Target, a phosphopantetheine attachment site protein (possibly a single domain) from an unclassified Oribacterium: MEELIEILKDIDPDVDYETCDTLVEDGVLTSFEMVMLVTDINQRMGVSIAPEDILPENFSSAKKIYELIQKSRGE

Starting design, an 80-residue minibinder: SARRDVDALRREMLRLLRGLHEDPDATEAAAEAVRRRLTAHIDRLERRYAGDPEAQRTLRLIRHLMEFFLNDLAQRFPNQ

Co-folded model of the target and the binder:
């Protein structure tokens, strides 16, 4: 979880990722930021999120993103 | 090595996609040129590392991310 928060802070340091559940709706994560986020998760955490899970509703909060990371580790 | 080559492709993708993202005058033709360049590079590495399952998995992710962004960008082109 701490590694994910570091990656998210590189994108936008002023967001409270512990409480925000509107990351996409607020424009914190546009399609480009989602590309950056997924590639950073792959490179820094060694996790490949499944292409079919790369959907805006799955990226609306740090909690949801972490759930994808944990799902991908089961591969 | 496959890791070094795939990392270079990933950096190239991010650079080219960032350029489209930040350019208010980005055109459909510019986006198509980026798609063609990245697709050709992805195809070369897929052929070069055909026997490397980890490389293939990462290249598939890279292709998906490229298409995800470019398809979304196309919806925002100034035809509104």
């Amino acid at each position: 979880m701490e590694e994910l928060i570091e990656i998210l802070k590189d994108i936008d340091p002023d967001v409270d990722y512990e409480t925000c559940d509107t990351l996409v709706e607020d424009g914190v994560l546009t399609s480009f930021e989602m590309v950056m986020l997924v590639t950073d998760i792959n490179q820094r955490m060694g996790v490949s999120i499944a292409p079919e899970d790369i959907l805006p509703e799955n990226f609306s909060s740090a909690k949801k993103i972490y759930e994808l990371i944990q799902k991908s580790r089961g591969e | 090595s496959a890791r070094r080559d795939v990392d270079a492709l990933r950096r190239e993708m991010l650079r080219l996609l960032r350029g489209l993202h930040e350019d208010p005058d980005a055109t459909e033709a510019a986006a198509e040129a980026v798609r063609r360049r990245l697709t050709a590079h992805i195809d070369r590495l897929e052929r070069r590392y055909a026997g490397d399952p980890e490389a293939q998995r990462t290249l598939r992710l890279i292709r998906h991310l490229m298409e995800f962004f470019l398809n979304d960008l196309a919806q925002r082109f100034p035809n509104q």

The binder's first and third helices face the target's helical stretch from Ser31 to Gln43 and its nearby Pro51 and Ile54. All structures and binding effects here are computed, with none measured by experiment. Each round edits the parent, the best binder so far.

What comes of glutamate 22 to aspartate, leucine 70 to methionine and glutamine 75 to glutamate, all without steady target contact?

Prediction: Binding is essentially unchanged, and the parent stays. The replacements also make no lasting contact, which probably explains their indifference.

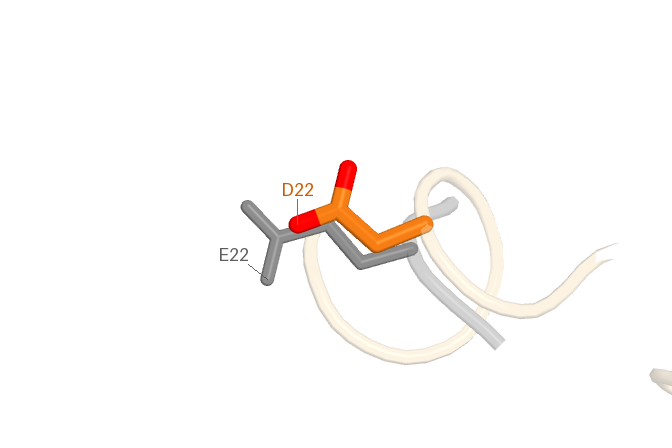
Glutamate 22 to aspartate, with no target residue near enough to draw; close-ups show old side chains gray, new ones orange and target residues blue. Dashes in these pictures mark polar contacts in a single prediction; a bond that most other predictions lack is treated as absent in the text.

What about arginine 11 to aspartate, histidine 21 to glutamate and phenylalanine 77 to arginine? Only His21 touches the target, at Phe32.

Prediction: Binding is improved, and all three edits carry forward. Glu21 still meets Phe32, while the binder's Arg57 now reaches target Ser48 and its Arg76 hydrogen-bonds to target Ser31. These indirect gains may help, but no single edit can be credited.

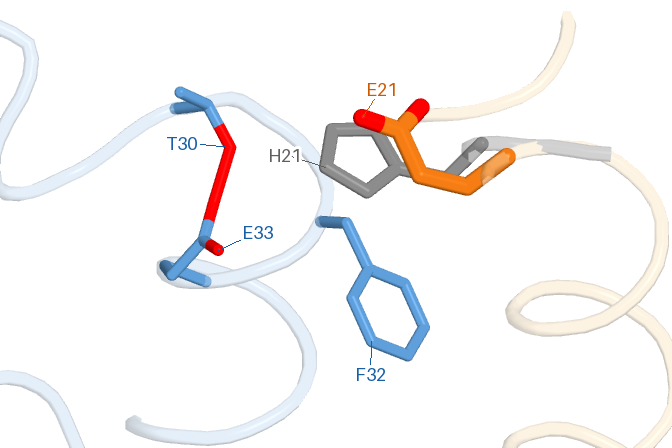
Histidine 21 to glutamate, beside target Thr30, Phe32 and Glu33.

How do leucine 14 to tyrosine, leucine 17 to tryptophan and phenylalanine 68 to tryptophan fare? The originals touch target Met36, Phe32, and Ser31 with Met34, respectively.

Prediction: The set is expected to be very harmful. No reliable binding arrangement emerges; perhaps the larger rings together crowd the interface.

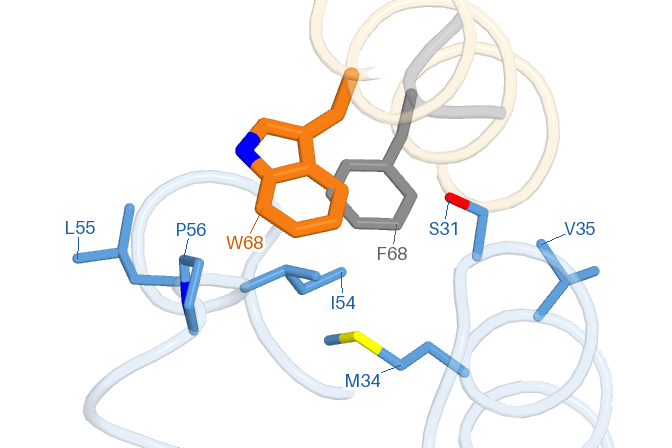
Phenylalanine 68 to tryptophan, near target Ser31, Met34, Val35 and Ile54.

What does isoleucine 62 to phenylalanine do? Ile62 has no steady target contact.

Prediction: This is expected to be a much stronger binder, and it becomes the parent. Phe62 lies against target Thr39 and Asn42, apparently spanning a gap that isoleucine cannot. Binder Arg10 trades its hydrogen bond to target Gln43 for one to Thr39 and a salt bridge with Asp40, while binder Asp7 settles against Gln43.

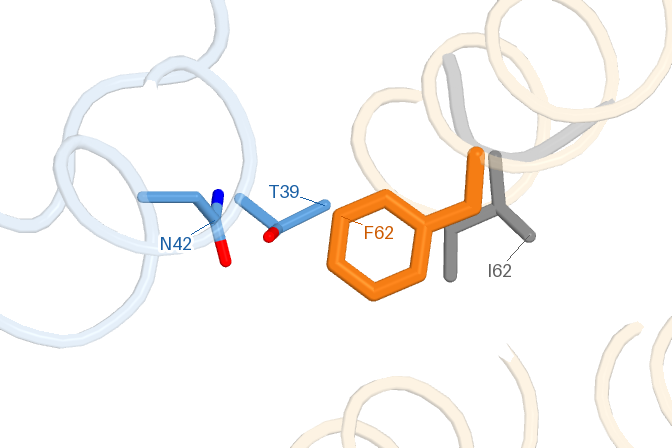
Isoleucine 62 to phenylalanine, with target Thr39 and Asn42.

What follows from phenylalanine 68 to tyrosine, where the ring now rests on target Ser31, Met34 and Ile54?

Prediction: The edit is predicted to be harmless but is not kept. Tyr68 has the same partners, suggesting that the ring does the work and the hydroxyl is simply accommodated.

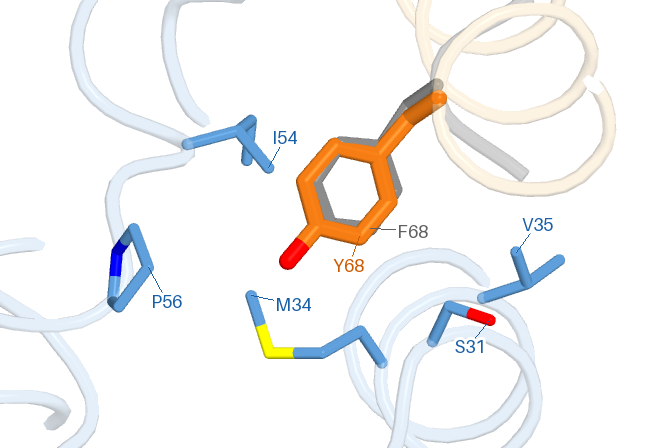
Phenylalanine 68 to tyrosine, among target Ser31, Met34, Val35 and Ile54.

And leucine 65 to glutamate? Leu65 nestles among target Val35, Val38 and Ile54.

Prediction: Binding is sharply reduced. Glu65 keeps Val35 and hydrogen-bonds to Thr39 but leaves Val38 and Ile54, and the binder's Asp7 and Arg10 lose their recent gains. Stripping water from a carboxylate in this hydrophobic patch probably costs more than the hydrogen bond repays.

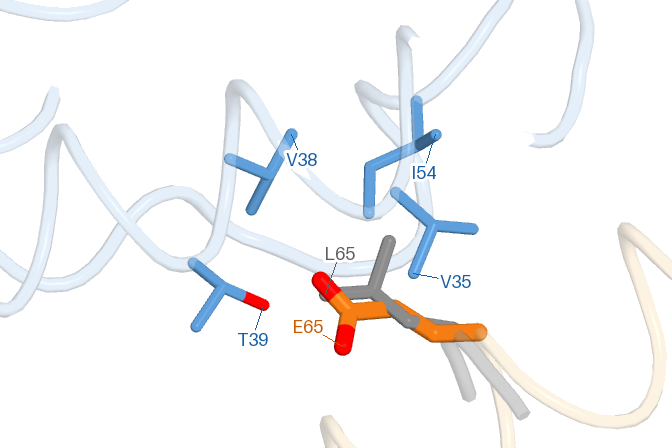
Leucine 65 to glutamate, amid target Val35, Val38, Thr39 and Ile54.

What happens with arginine 18 to methionine, where arginine leans on target Phe32?

Prediction: Binding stays about the same, so Arg18 remains. Methionine also meets Phe32, suggesting that this contact needs no positive charge.

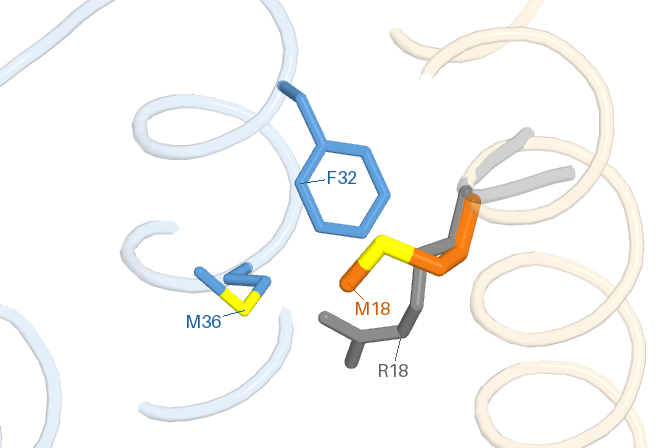
Arginine 18 to methionine, near target Phe32 and Met36.

How about leucine 14 to methionine, leucine 61 to methionine and aspartate 72 to glutamate? On the target, Leu14 now touches Phe32, Val35 and Met36, Leu61 touches Val38 and Ser48, and Asp72 hydrogen-bonds to Ser31.

Prediction: The variant is expected to be a weaker binder. Met14 adds target Thr39 and Met61 adds Asn42 and Ile49, but Glu72 loses the hydrogen bond, and binder Arg10 loses its bonds to Thr39 and Asp40. The extra packing seemingly fails to offset the polar losses.

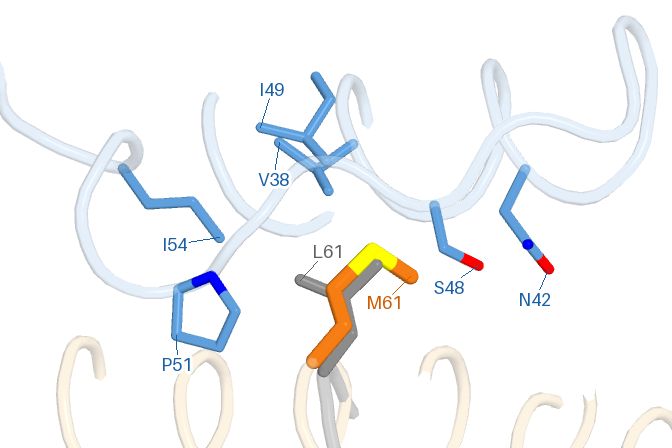
Leucine 61 to methionine, near target Val38, Asn42, Ser48 and Ile49.

What results from arginine 3 to threonine, threonine 58 to tyrosine and phenylalanine 68 to serine? Arg3 hydrogen-bonds to target Asn42, Thr58 bonds to Asn42 and Ser48, and Phe68 covers Ser31, Met34 and Ile54.

Prediction: Together they are predicted to impair binding severely. Thr3 and Ser68 fall out of contact, and Tyr58 touches its partners without hydrogen bonding. Any of these losses could contribute.

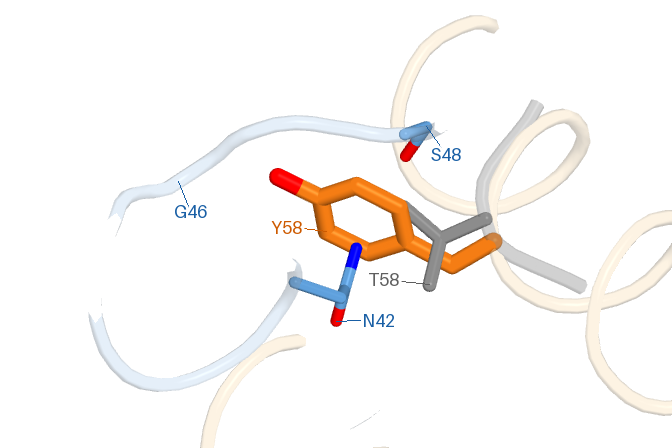
Threonine 58 to tyrosine, beside target Asn42, Gly46 and Ser48.

What is the effect of histidine 64 to phenylalanine? His64 sits against target Pro51 and Ile54 and hydrogen-bonds to the Pro51 backbone.

Prediction: Binding is about level, and the parent stands. Phe64 keeps both partners without the bond, though binder Phe68 slips off Ile54. Ring packing may matter more here than the hydrogen bond.

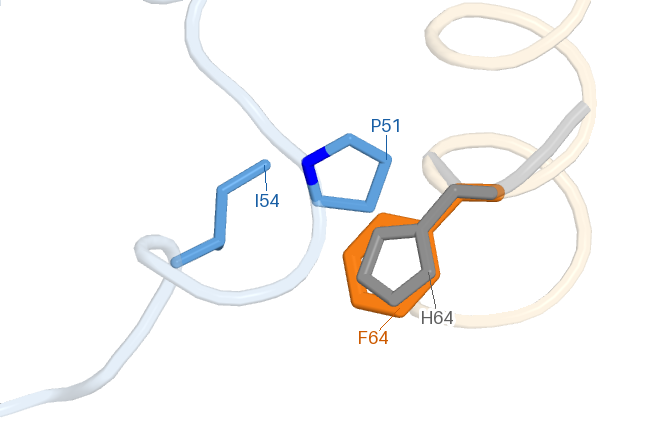
Histidine 64 to phenylalanine, against target Pro51 and Ile54.

What of leucine 14 to proline, arginine 18 to methionine and phenylalanine 68 to threonine? The originals collectively touch target Ser31, Phe32, Met34, Val35, Met36 and Ile54.

Prediction: Binding is greatly reduced, and the binder cannot be placed with confidence. Met18 alone is tolerated, so suspicion falls on proline disrupting the first helix and threonine removing the ring at 68.

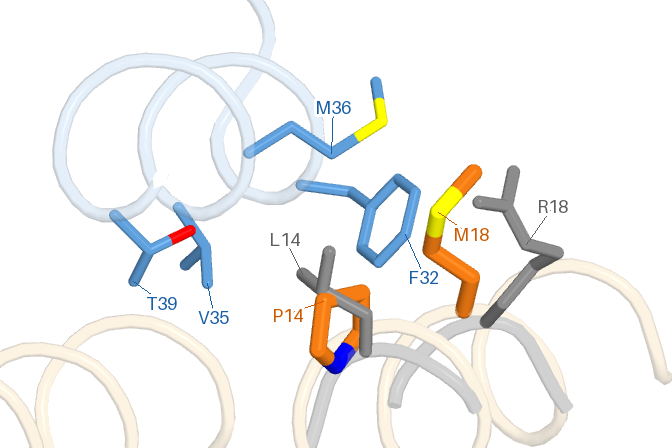
Leucine 14 to proline and arginine 18 to methionine, overlaid on the parent's pose near target Phe32, Val35, Met36 and Thr39.

How do arginine 18 to isoleucine, phenylalanine 62 to valine and phenylalanine 68 to isoleucine work out? On the target, Arg18 meets Phe32, Phe62 meets Thr39 and Asn42, and Phe68 meets Ser31, Met34 and Ile54.

Prediction: A far weaker binder is expected. Ile18 holds Phe32, but Val62 loses contact and Ile68 only grazes Ser31 and Ile54. Short, branched side chains probably lack the rings' reach.

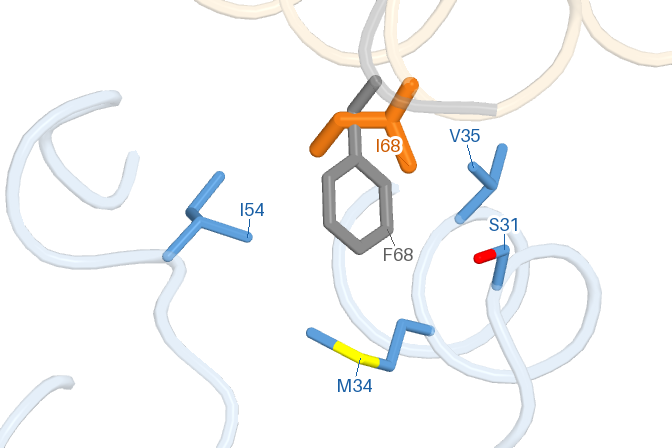
Phenylalanine 68 to isoleucine, near target Ser31, Met34, Val35 and Ile54.

What does phenylalanine 62 to threonine do alone, at the contact with target Thr39 and Asn42?

Prediction: It is predicted to be harmful. Thr62 reaches neither, and binder Arg10 returns its hydrogen bond to target Gln43, abandoning its bonds to Thr39 and Asp40. This suggests that Phe62 also supports the neighboring polar network.

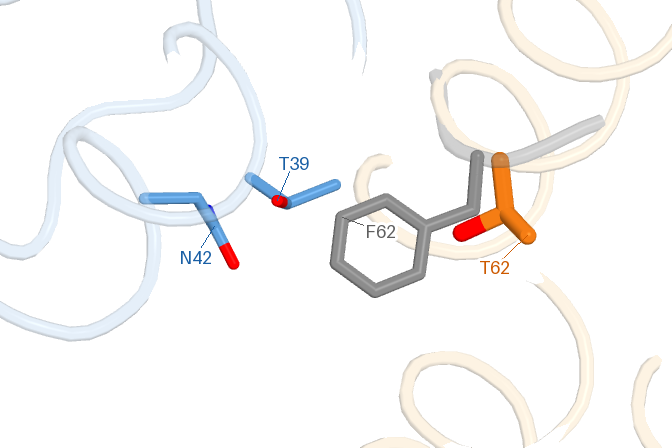
Phenylalanine 62 to threonine, with target Thr39 and Asn42.

And leucine 14 to serine, glutamate 54 to serine and arginine 57 to threonine? Leu14 covers target Phe32, Val35 and Met36, while the other two merely brush Gly46 and Ser48, respectively.

Prediction: Binding is reduced. Ser14 retains only Met36, binder Ser54 makes no steady contact, and Thr57 still skims Ser48. Lost hydrophobic packing at 14 is the likeliest cause, though it is not isolated.

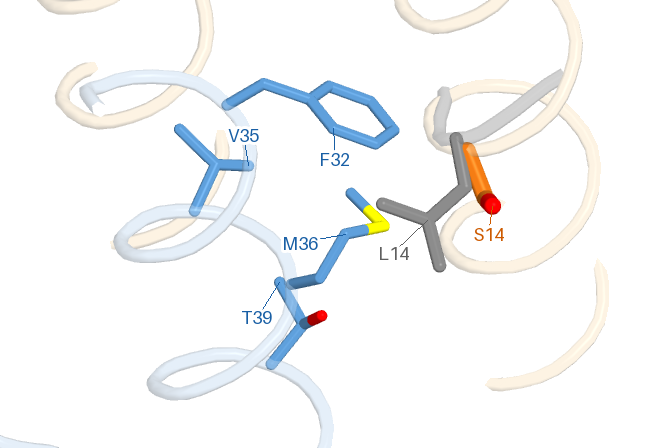
Leucine 14 to serine, near target Phe32, Val35, Met36 and Thr39.

What comes of leucine 61 to isoleucine, phenylalanine 62 to leucine and phenylalanine 68 to tryptophan? Their target partners are Val38 and Ser48 for Leu61, Thr39 and Asn42 for Phe62, and Ser31, Met34 and Ile54 for Phe68.

Prediction: The combination is predicted to impair binding badly. Ile61 loses Val38, Leu62 scarcely reaches Thr39, and Trp68 loses Ile54. All remain hydrophobic, so shape appears to matter too.

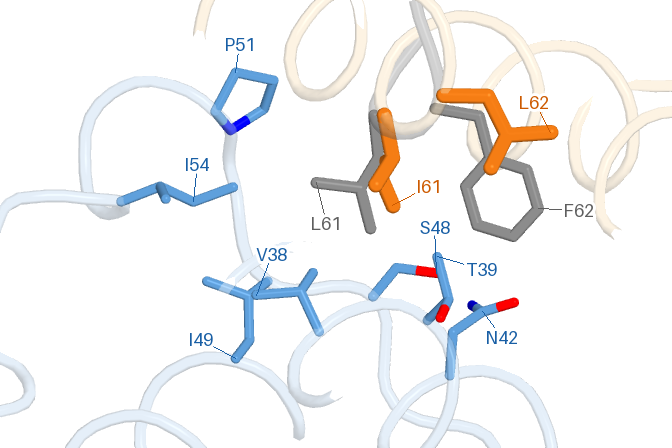
Leucine 61 to isoleucine and phenylalanine 62 to leucine, near target Val38, Thr39, Asn42 and Ser48.

How about phenylalanine 62 to tryptophan, leucine 65 to valine and arginine 76 to lysine? Phe62 touches target Thr39 and Asn42, Leu65 touches Val35, Val38 and Ile54, and Arg76 hydrogen-bonds to Ser31.

Prediction: This is expected to be a much weaker binder. Trp62 keeps its partners, but Val65 loses Ile54 and Lys76 leaves Ser31. The shorter side chains may be responsible, though tryptophan's bulk could also disturb the fit.

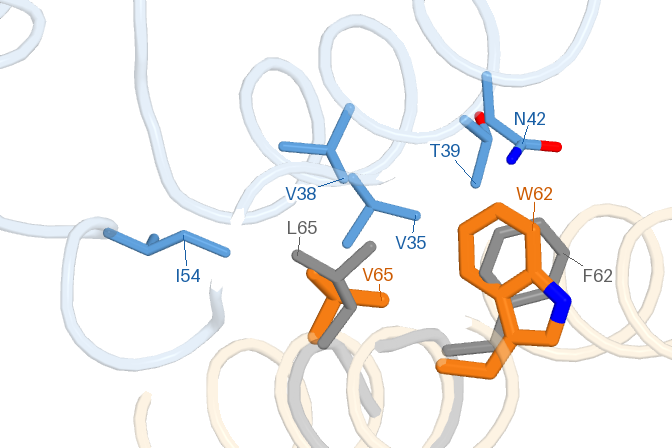
Leucine 65 to valine and phenylalanine 62 to tryptophan, near target Val35, Val38, Thr39, Asn42 and Ile54.

What happens with aspartate 72 to threonine, where aspartate hydrogen-bonds to target Ser31?

Prediction: Binding is reduced. Thr72 still touches Ser31, but neither it nor binder Arg76 bonds to it. Since Glu72 also misses the bond, aspartate's length and carboxylate both seem to suit this spot.

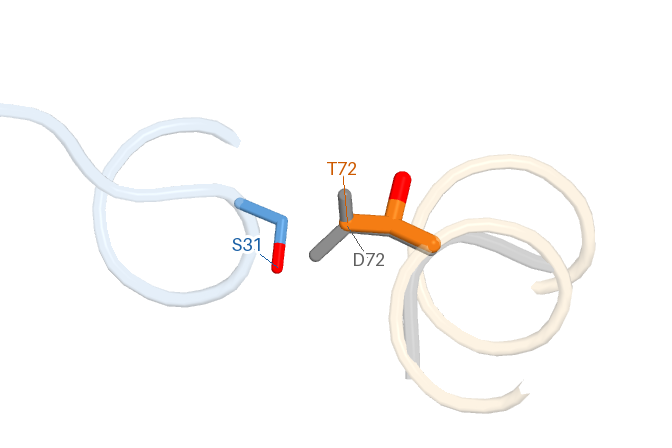
Aspartate 72 to threonine, beside target Ser31.

The best design carries Asp11, Glu21, Phe62 and Arg77, and is expected to be a much stronger binder than the start: SARRDVDALRDEMLRLLRGLEEDPDATEAAAEAVRRRLTAHIDRLERRYAGDPEAQRTLRLFRHLMEFFLNDLAQRRPNQ

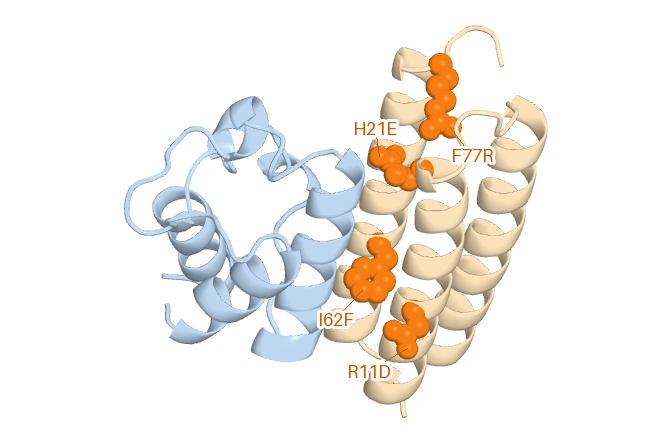
The final complex, with the target pale blue, the binder pale orange and side chains that differ from the start as orange spheres.

For this target, the predictions favor a well-fitted hydrophobic center. The clearest support is for binder Phe62 against target Thr39 and Asn42, and binder Leu65 among Val35, Val38 and Ile54. Binder position 68 appears to want phenylalanine or tyrosine, and 14 and 61 leucine, though evidence for these comes mostly from combined edits. Positions 18 and 64 accept methionine and phenylalanine, respectively.

Around that center, the predictions favor precise polar pairs: binder Asp72 and Arg76 with target Ser31, and binder Arg10 with target Thr39 and Asp40. They discourage charge at 65, small side chains at 14, 62 or 68, proline within the first helix, and enlarging several interface residues at once.